# Side-chain substitutions in a nanobody against an EfeO-type cupredoxin-like domain

The target is an EfeO-type cupredoxin-like domain-containing protein from *Ascidiaceihabitans*, and the binder is a nanobody.

Target sequence: MLRKIACLAAVAGAFISTPTYAAEHNILVLPTAYFPQTSYVSAGDTLEFANSSLETITVTSVDGEWTTGPLGPEQSATIVVTAGMSRDFIHEGVTDENGDPAVTGIIEFGSAPLK

Starting nanobody sequence: DVQLVESGGGLVQAGGSLRVSCAASGRTSSINTVGWFRQAPGKEREFVAAILLLLDVTYYADSVKGRFTISRDSAKNTVYLQMNSLKPEDTAVYYCAATGGNPNVIQHNDGFYDYWGQGTQVTVSS

Predicted structure:
């Protein structure tokens, strides 16, 4: 016959924080852009940079703190997000006529703007 | 000056489980990333999983995510790869590899790893 259905889910304690799972972010490295250009992260997340160009591209933070190393076509590497990491990244060695980085991306801690 | 030795390979039926081990010796304080790679006959060696030792962060290739778990016993300088729900496609020689490179980066390319074990054969029969 049917079992008792009165599973009283104790609602007490429902306010505890749930375990936080690290999110995995994928960033396409394109010849002239990153997609997305801005990734919204928390410490412990991962960022996988995948080169979708026909060129070898190195992604590096603007201060050199972290780098993927050279990525050939279709190659990838994963960066672990740490608190306080450098948040601006570029195609290494790719500059505009003024010597400024030509291709830039951004890491932001927190949630993407809603809407 | 780091030596890596894999063990635990063998023959297992599809759907089964197997755990392989990577024991490190020598200047183990110089490494910060341990990765697992595999090579099936006639194929290029491919990334399977890695652990960043300082951050204690694990990362998995999509083909094994949810089925394989990497862990470690720092007292024994040993990293484990628990392989569950094995498929015939998982048949390969499994290699552990290590590097002292950037502690925040998991390199998917085997060319970034300085130290390699000799490999252990995993065979999954249907």
């Amino acid at each position: 016959m049917l079992r008792k259905i009165a599973c009283l889910a104790a609602v007490a304690g429902a306010f505890i924080s749930t375990p936080t799972y690290a999110a995995e972010h994928n960033i396409l490295v394109l010849p002239t852009a990153y997609f997305p250009q801005t990734s919204y992260v928390s410490a412990g997340d991962t960022l996988e940079f995948a080169n979708s160009s026909l060129e070898t591209i190195t992604v590096t933070s603007v201060d050199g703190e972290w780098t993927t190393g050279p990525l050939g076509p279709e190659q990838s590497a994963t960066i672990v997000v740490t608190a306080g990491m450098s948040r601006d990244f570029i195609h290494e060695g790719v500059t505009d006529e003024n010597g400024d980085p030509a291709v830039t991306g951004i890491i932001e801690f927190g949630s993407a703007p809603l809407k | 000056d780091v030596q890596l030795v894999e063990s635990g390979g063998g023959l297992v039926q599809a759907g089964g489980s197997l755990r392989v081990s990577c024991a490190a010796s020598g200047r183990t304080s110089s490494i910060n990333t341990v990765g697992w790679f595999r090579q099936a006959p006639g194929k290029e060696r491919e990334f399977v999983a890695a652990i960043l030792l300082l951050l204690d962060v694990t990362y998995y290739a999509d083909s094994v995510k949810g089925r394989f778990t990497i862990s470690r016993d720092s007292a024994k300088n040993t990293v484990y790869l628990q392989m569950n729900s094995l498929k015939p496609e998982d048949t390969a020689v499994y290699y552990c590899a290590a590097t002292g490179g950037n502690p925040n980066v998991i390199q998917h390319n085997d060319g970034f790893y300085d130290y390699w074990g000799q490999g252990t054969q995993v065979t999954v029969s249907s």

Residues are numbered sequentially along each chain, without an antibody numbering scheme. Every structure and binding outcome described here is a computational prediction, not a measurement.

## The site

The site centres on a target strand running from Gln75 to Val80, accompanied by strand residues Glu24, Thr46 and Glu48 and a loop from Gly64 to Pro70. The nanobody's CDR3 lies along the strand, with Asn104 and Ile106 hydrogen-bonding backbone to backbone with target Val80 and Thr78. From CDR2, Leu52, Leu55 and Val57 gather around target Val80, while framework Lys65 forms a salt bridge with target Glu24.

Each round modifies the parent, meaning the best design so far, and is judged against it.

## Round 1: H108F

In terms of predicted binding, H108F is a large step backward from the parent. The binder's His108 rests against target Glu48, Ser76 and Ala77 and hydrogen-bonds to Ser76 and Thr78. With phenylalanine, no reliable complex emerges. Its ring lacks histidine's nitrogens, so it probably leaves these polar partners unsatisfied. His108 stays.

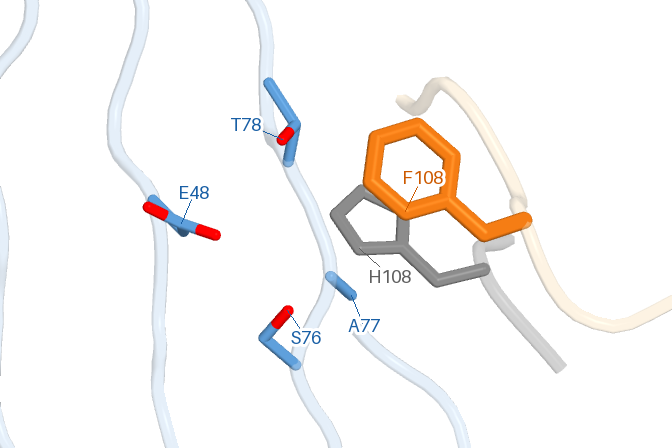
H108F beside target Glu48, Ser76, Ala77 and Thr78, with the old side chain gray, the new one orange and target residues blue. Throughout, dashed lines are the polar contacts of just the one model drawn; the description keeps to bonds found in a majority of the models.

## Round 2: N109L

If N109L is made, binding is likely to be poorer. Asn109 in CDR3 hydrogen-bonds to target Gln75, and the leucine variant cannot be placed with confidence. Amides pair readily because each can donate and accept hydrogen bonds, which a hydrocarbon side chain cannot do. The parent is kept.

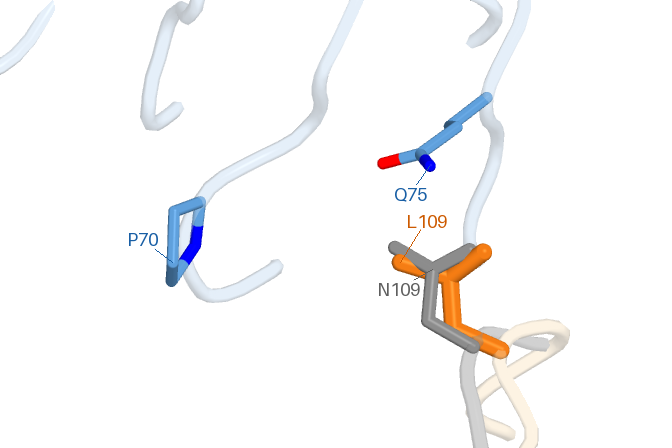
N109L with target Pro70 and Gln75.

## Round 3: N102H

The N102H variant's engagement with the target likely intensifies. Asn102 in CDR3 only grazes target Glu65 and Trp66, whereas histidine hydrogen-bonds to the Glu65 backbone. The larger side chain seems to reach this loop more effectively. Elsewhere, binder Asn104 gains a hydrogen bond to the backbone of target Val80, although binder Asp62 comes close to the like-charged target Glu24. This variant becomes the parent.

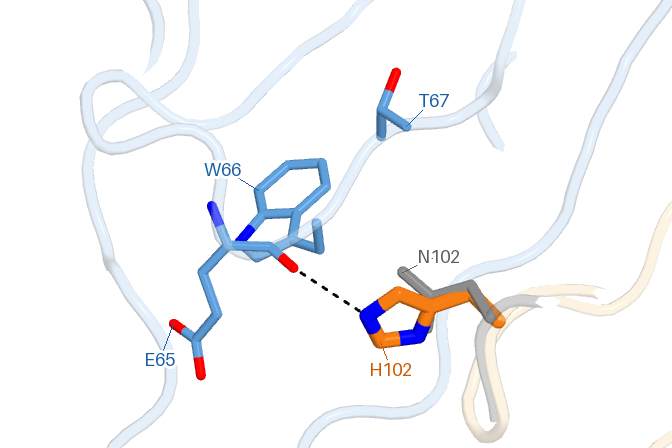
N102H with target Glu65, Trp66 and Thr67.

## Round 4: L52D and L55V

Together, L52D and L55V are a major setback for predicted binding. Both CDR2 leucines touch target Val80, and Leu55 also reaches Thr82. The variant has no dependable binding arrangement. Aspartate puts a charge into a nonpolar cluster and valine shortens the reach, so either could be responsible. Neither is retained.

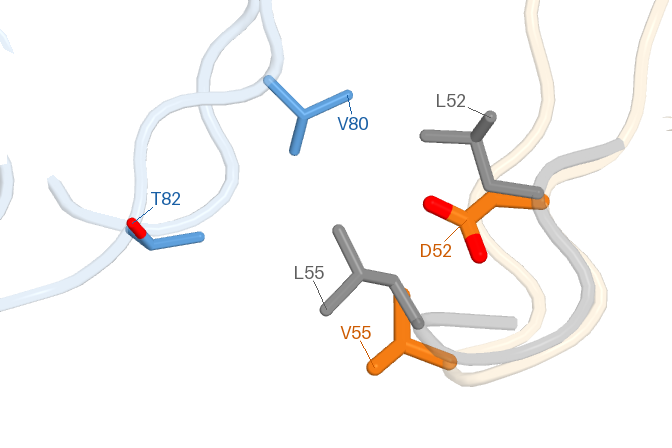
L52D and L55V near target Val80 and Thr82, with the variant laid onto the parent's pose.

## Round 5: P103A and F112M

With P103A and F112M, binding is likely to be better. Both lie in CDR3. Position 103 makes no consistent target contact as either residue, and Met112 lies against target Pro70 just as phenylalanine does. Binder His102 gains contact with target Thr67, while binder Tyr59 loses its hydrogen bond to target Glu48.

Removing proline may let the loop relax, or flexible methionine may fit Pro70 better, but their contributions cannot be separated. Both are carried forward.

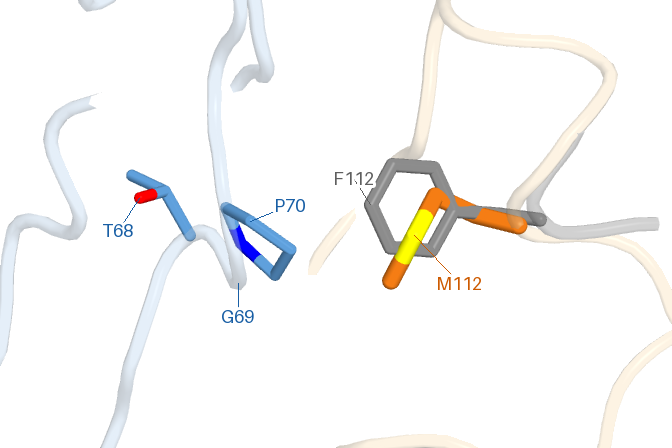
F112M with target Thr68, Gly69 and Pro70.

## Round 6: L55P and N109D

Engagement likely fades sharply when L55P is combined with N109D. In the parent, Leu55 covers target Val80 and Thr82, and Asn109 both touches and hydrogen-bonds to target Gln75. The variant yields no trustworthy complex. Proline shortens the side chain and constrains the CDR2 backbone, while aspartate adds a charge, and this round alone cannot divide the blame. The pair is discarded.

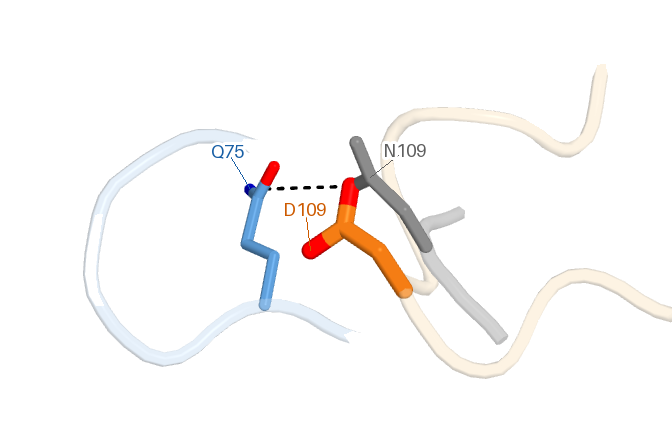
N109D with target Gln75.

## Round 7: N109D

On its own, N109D is a step backward in predicted binding. Aspartate preserves both the packing and the hydrogen bond with target Gln75, so the contacts do not explain the loss. A negative charge may be costly to shield from water beside a neutral partner. Since leucine also fares poorly, the position seems to prefer a polar, uncharged group. The steeper fall in round 6 suggests that L55P adds damage of its own. Asn109 remains.

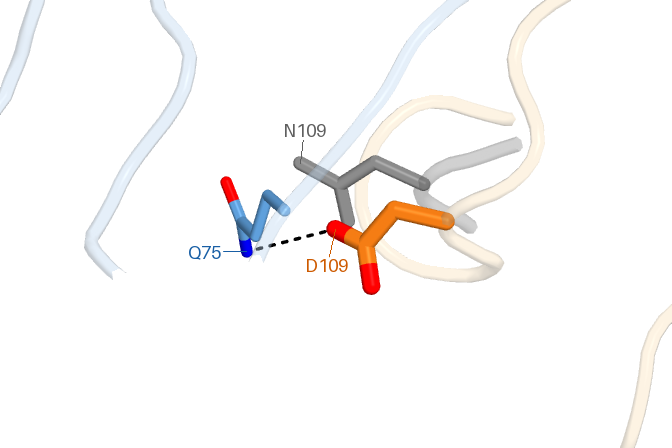
The single substitution N109D with target Gln75.

## Round 8: V105Y

If V105Y is made, binding is expected to be much poorer. Binder Val105 sits against target Ile79, between the residues that pair with the target's backbone. With tyrosine, no convincing complex forms. The bulky ring probably cannot fit without prising the paired strands apart. The parent stands.

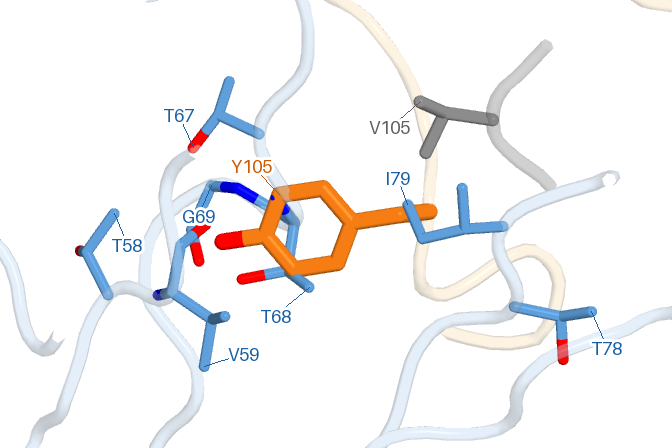
V105Y near target Thr67, Thr68, Thr78 and Ile79, with the variant laid onto the parent's pose.

## Round 9: N104L

The N104L variant's hold on the target likely weakens. Leucine keeps the backbone pairing and packing with target Val80 and adds contact with Thr82, but it cannot reproduce asparagine's side-chain hydrogen bond to the Val80 backbone. Binder Leu55 also loses target Val80 and Thr82, and binder His102 loses target Thr67, although Tyr59 regains its bond to target Glu48. The new packing apparently comes at the expense of neighbouring contacts, and Asn104 is kept.

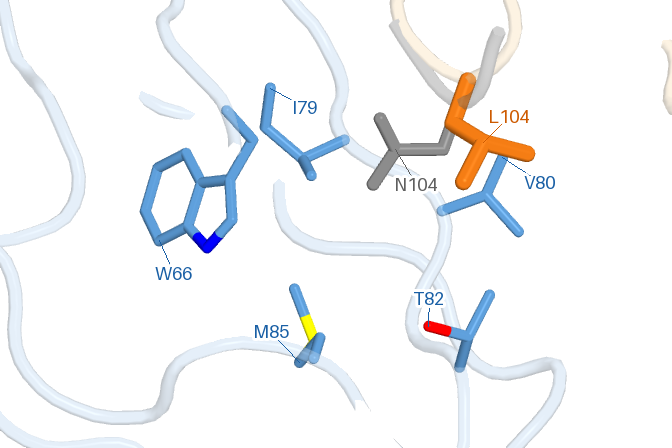
N104L with target Trp66, Ile79, Val80, Thr82 and Met85.

## Round 10: H102L

For predicted binding, H102L is neither a gain nor a loss. In this parent, His102 hydrogen-bonds to the backbone of target Glu65 and leans on Trp66 and Thr67. Leucine keeps only the Trp66 contact. Meanwhile, binder Tyr59 recovers its bond to target Glu48, and Leu55 loses target Thr82. The Glu65 bond therefore seems dispensable, perhaps because nonpolar contact with tryptophan can compensate. With no advantage to leucine, His102 stays.

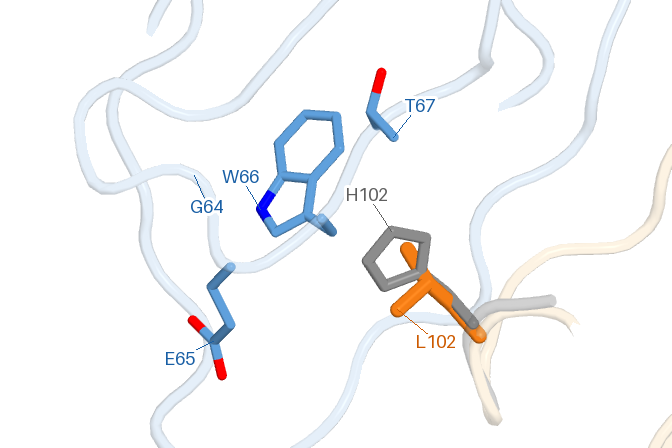
H102L with target Gly64, Glu65, Trp66 and Thr67.

## Round 11: H108K and M112L

If H108K and M112L are made, binding is likely to suffer. Lys108 retains the hydrogen bonds to target Ser76 and Thr78 and forms a salt bridge with Glu48, but gives up histidine's packing against Glu48, Ser76 and Ala77. Leu112 still touches target Pro70. The salt bridge may not repay the loss of a snug ring, though a cost from M112L cannot be excluded. The parent is unchanged.

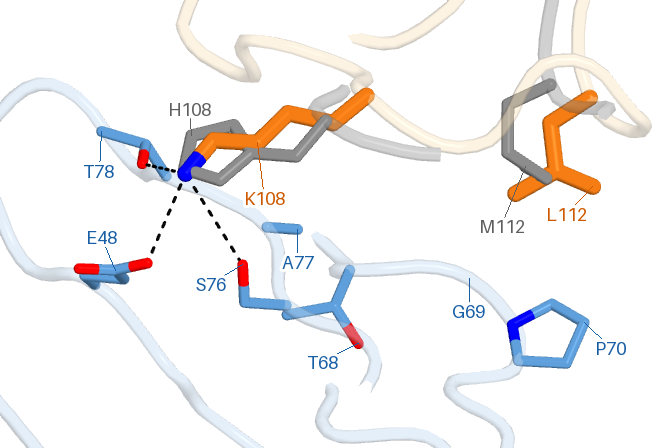
H108K and M112L with target Glu48, Pro70, Ser76, Ala77 and Thr78.

## Round 12: Y59H and H108Y

Engagement likely drops steeply with Y59H and H108Y. Tyr59 in CDR2 rests on target Thr78, which the smaller histidine scarcely reaches. Tyr108 keeps the packing on target Ser76 and Ala77 and the hydrogen bond to Thr78, but loses the Ser76 bond and the Glu48 contact. Both substitutions thin the interface, so neither can be singled out, and neither is kept.

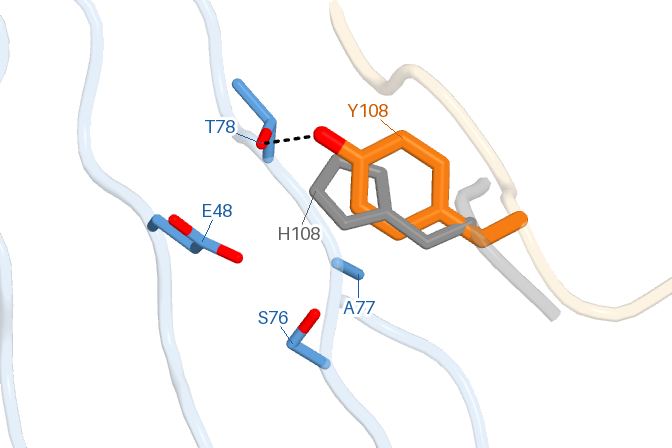
H108Y with target Glu48, Ser76, Ala77 and Thr78.

## Round 13: T33L

In terms of predicted binding, T33L is a large improvement over the parent. Position 33 lies in CDR1 and makes no persistent target contact as threonine or leucine, so direct contacts do not account for the gain. Leucine might support the binding loops through packing within the nanobody, but that is conjecture. This variant becomes the parent.

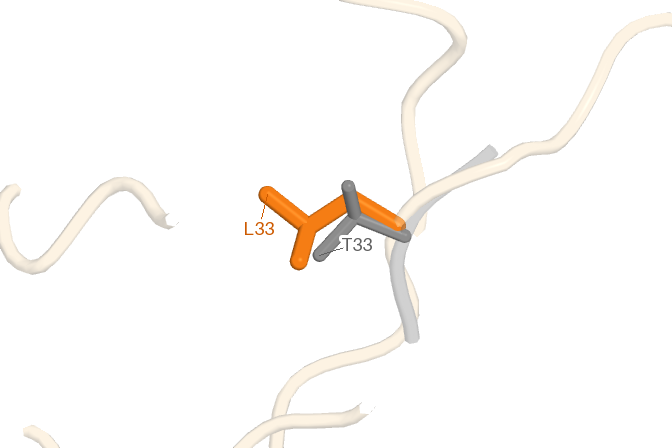
T33L, with no target residue close enough to be drawn.

## Round 14: I106L

With I106L, binding is likely to be far poorer. Binder Ile106 pairs backbone to backbone with target Thr78, and the leucine variant has no well-defined placement. Although the two residues are isomers, isoleucine branches at its β-carbon and favors an extended backbone. That shape may be what holds CDR3 in register with the target strand. Ile106 is retained.

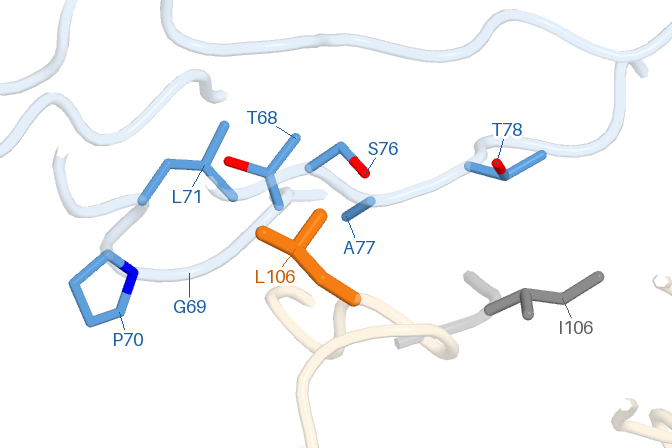
I106L near target Thr68, Pro70, Leu71, Ala77 and Thr78, with the variant laid onto the parent's pose.

## Round 15: H102N and Q107N

Engagement likely falls off markedly with H102N and Q107N. His102, which now lies against target Trp66 and Thr67, gives way to an asparagine that hydrogen-bonds to the Thr67 backbone but lacks that packing. Binder Gln107 hydrogen-bonds to the backbone of target Thr68, whereas the shorter Asn107 merely brushes Thr68 and Ala77. Round 3 suggests that restoring Asn102 bears some of the cost, and lost reach at 107 may add to it. Both are rejected.

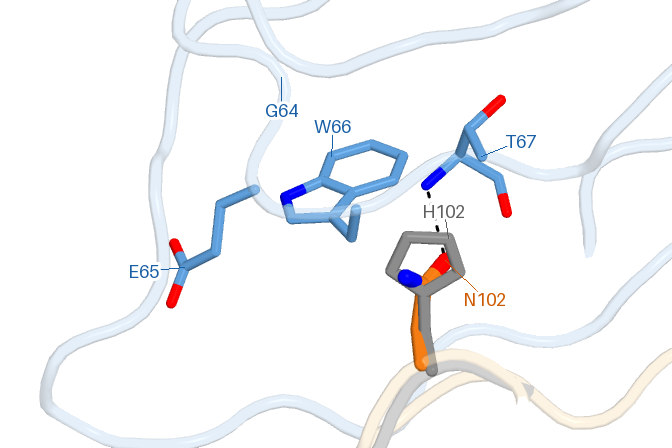
H102N with target Gly64, Glu65, Trp66 and Thr67.

## The resulting design

The best design is the round 13 variant, which carries T33L, N102H, P103A and F112M. It is predicted to bind far better than the starting nanobody, with a confidently modelled interface.

Final sequence: DVQLVESGGGLVQAGGSLRVSCAASGRTSSINLVGWFRQAPGKEREFVAAILLLLDVTYYADSVKGRFTISRDSAKNTVYLQMNSLKPEDTAVYYCAATGGHANVIQHNDGMYDYWGQGTQVTVSS

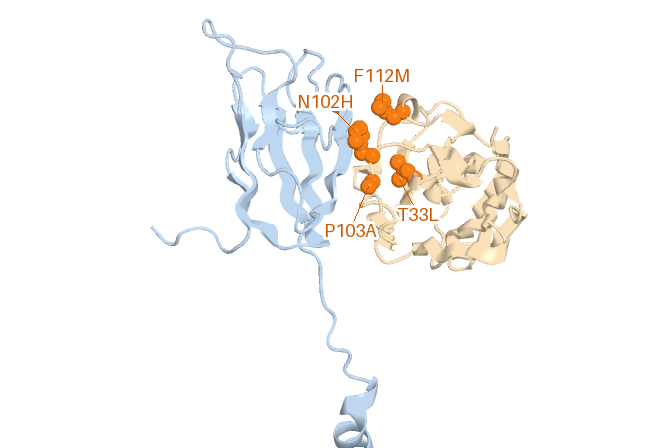
The whole final complex, with the target pale blue, the binder pale orange and side chains that differ from the start as orange spheres.

## What this target wants

The predictions favor a CDR3 that pairs with the target backbone at Thr78 and Val80. Along this stretch they favor asparagine at binder position 104, compact valine at 105 against target Ile79, and β-branched isoleucine at 106. Polar residues follow: Gln107 reaching the target's Thr68 backbone, His108 combining ring packing with hydrogen bonds to target Ser76 and Thr78, and neutral Asn109 beside target Gln75.

Around this core, the favored design has histidine at 102 against target Trp66, where leucine does about as well, and Met112 on target Pro70, accompanied by Ala103. It keeps nonpolar CDR2 residues around target Val80, Tyr59 on target Thr78 and the salt bridge from Lys65 to target Glu24. Leu33 is strongly favored despite making no steady contact.

The predictions argue against bulk at 105, altered branching at 106, leucine at 104 or 109, negative charge at 109 and phenylalanine at 108. Other replacements of His108, and disruption of the CDR2 leucines, also look unfavorable, though that evidence comes from paired substitutions.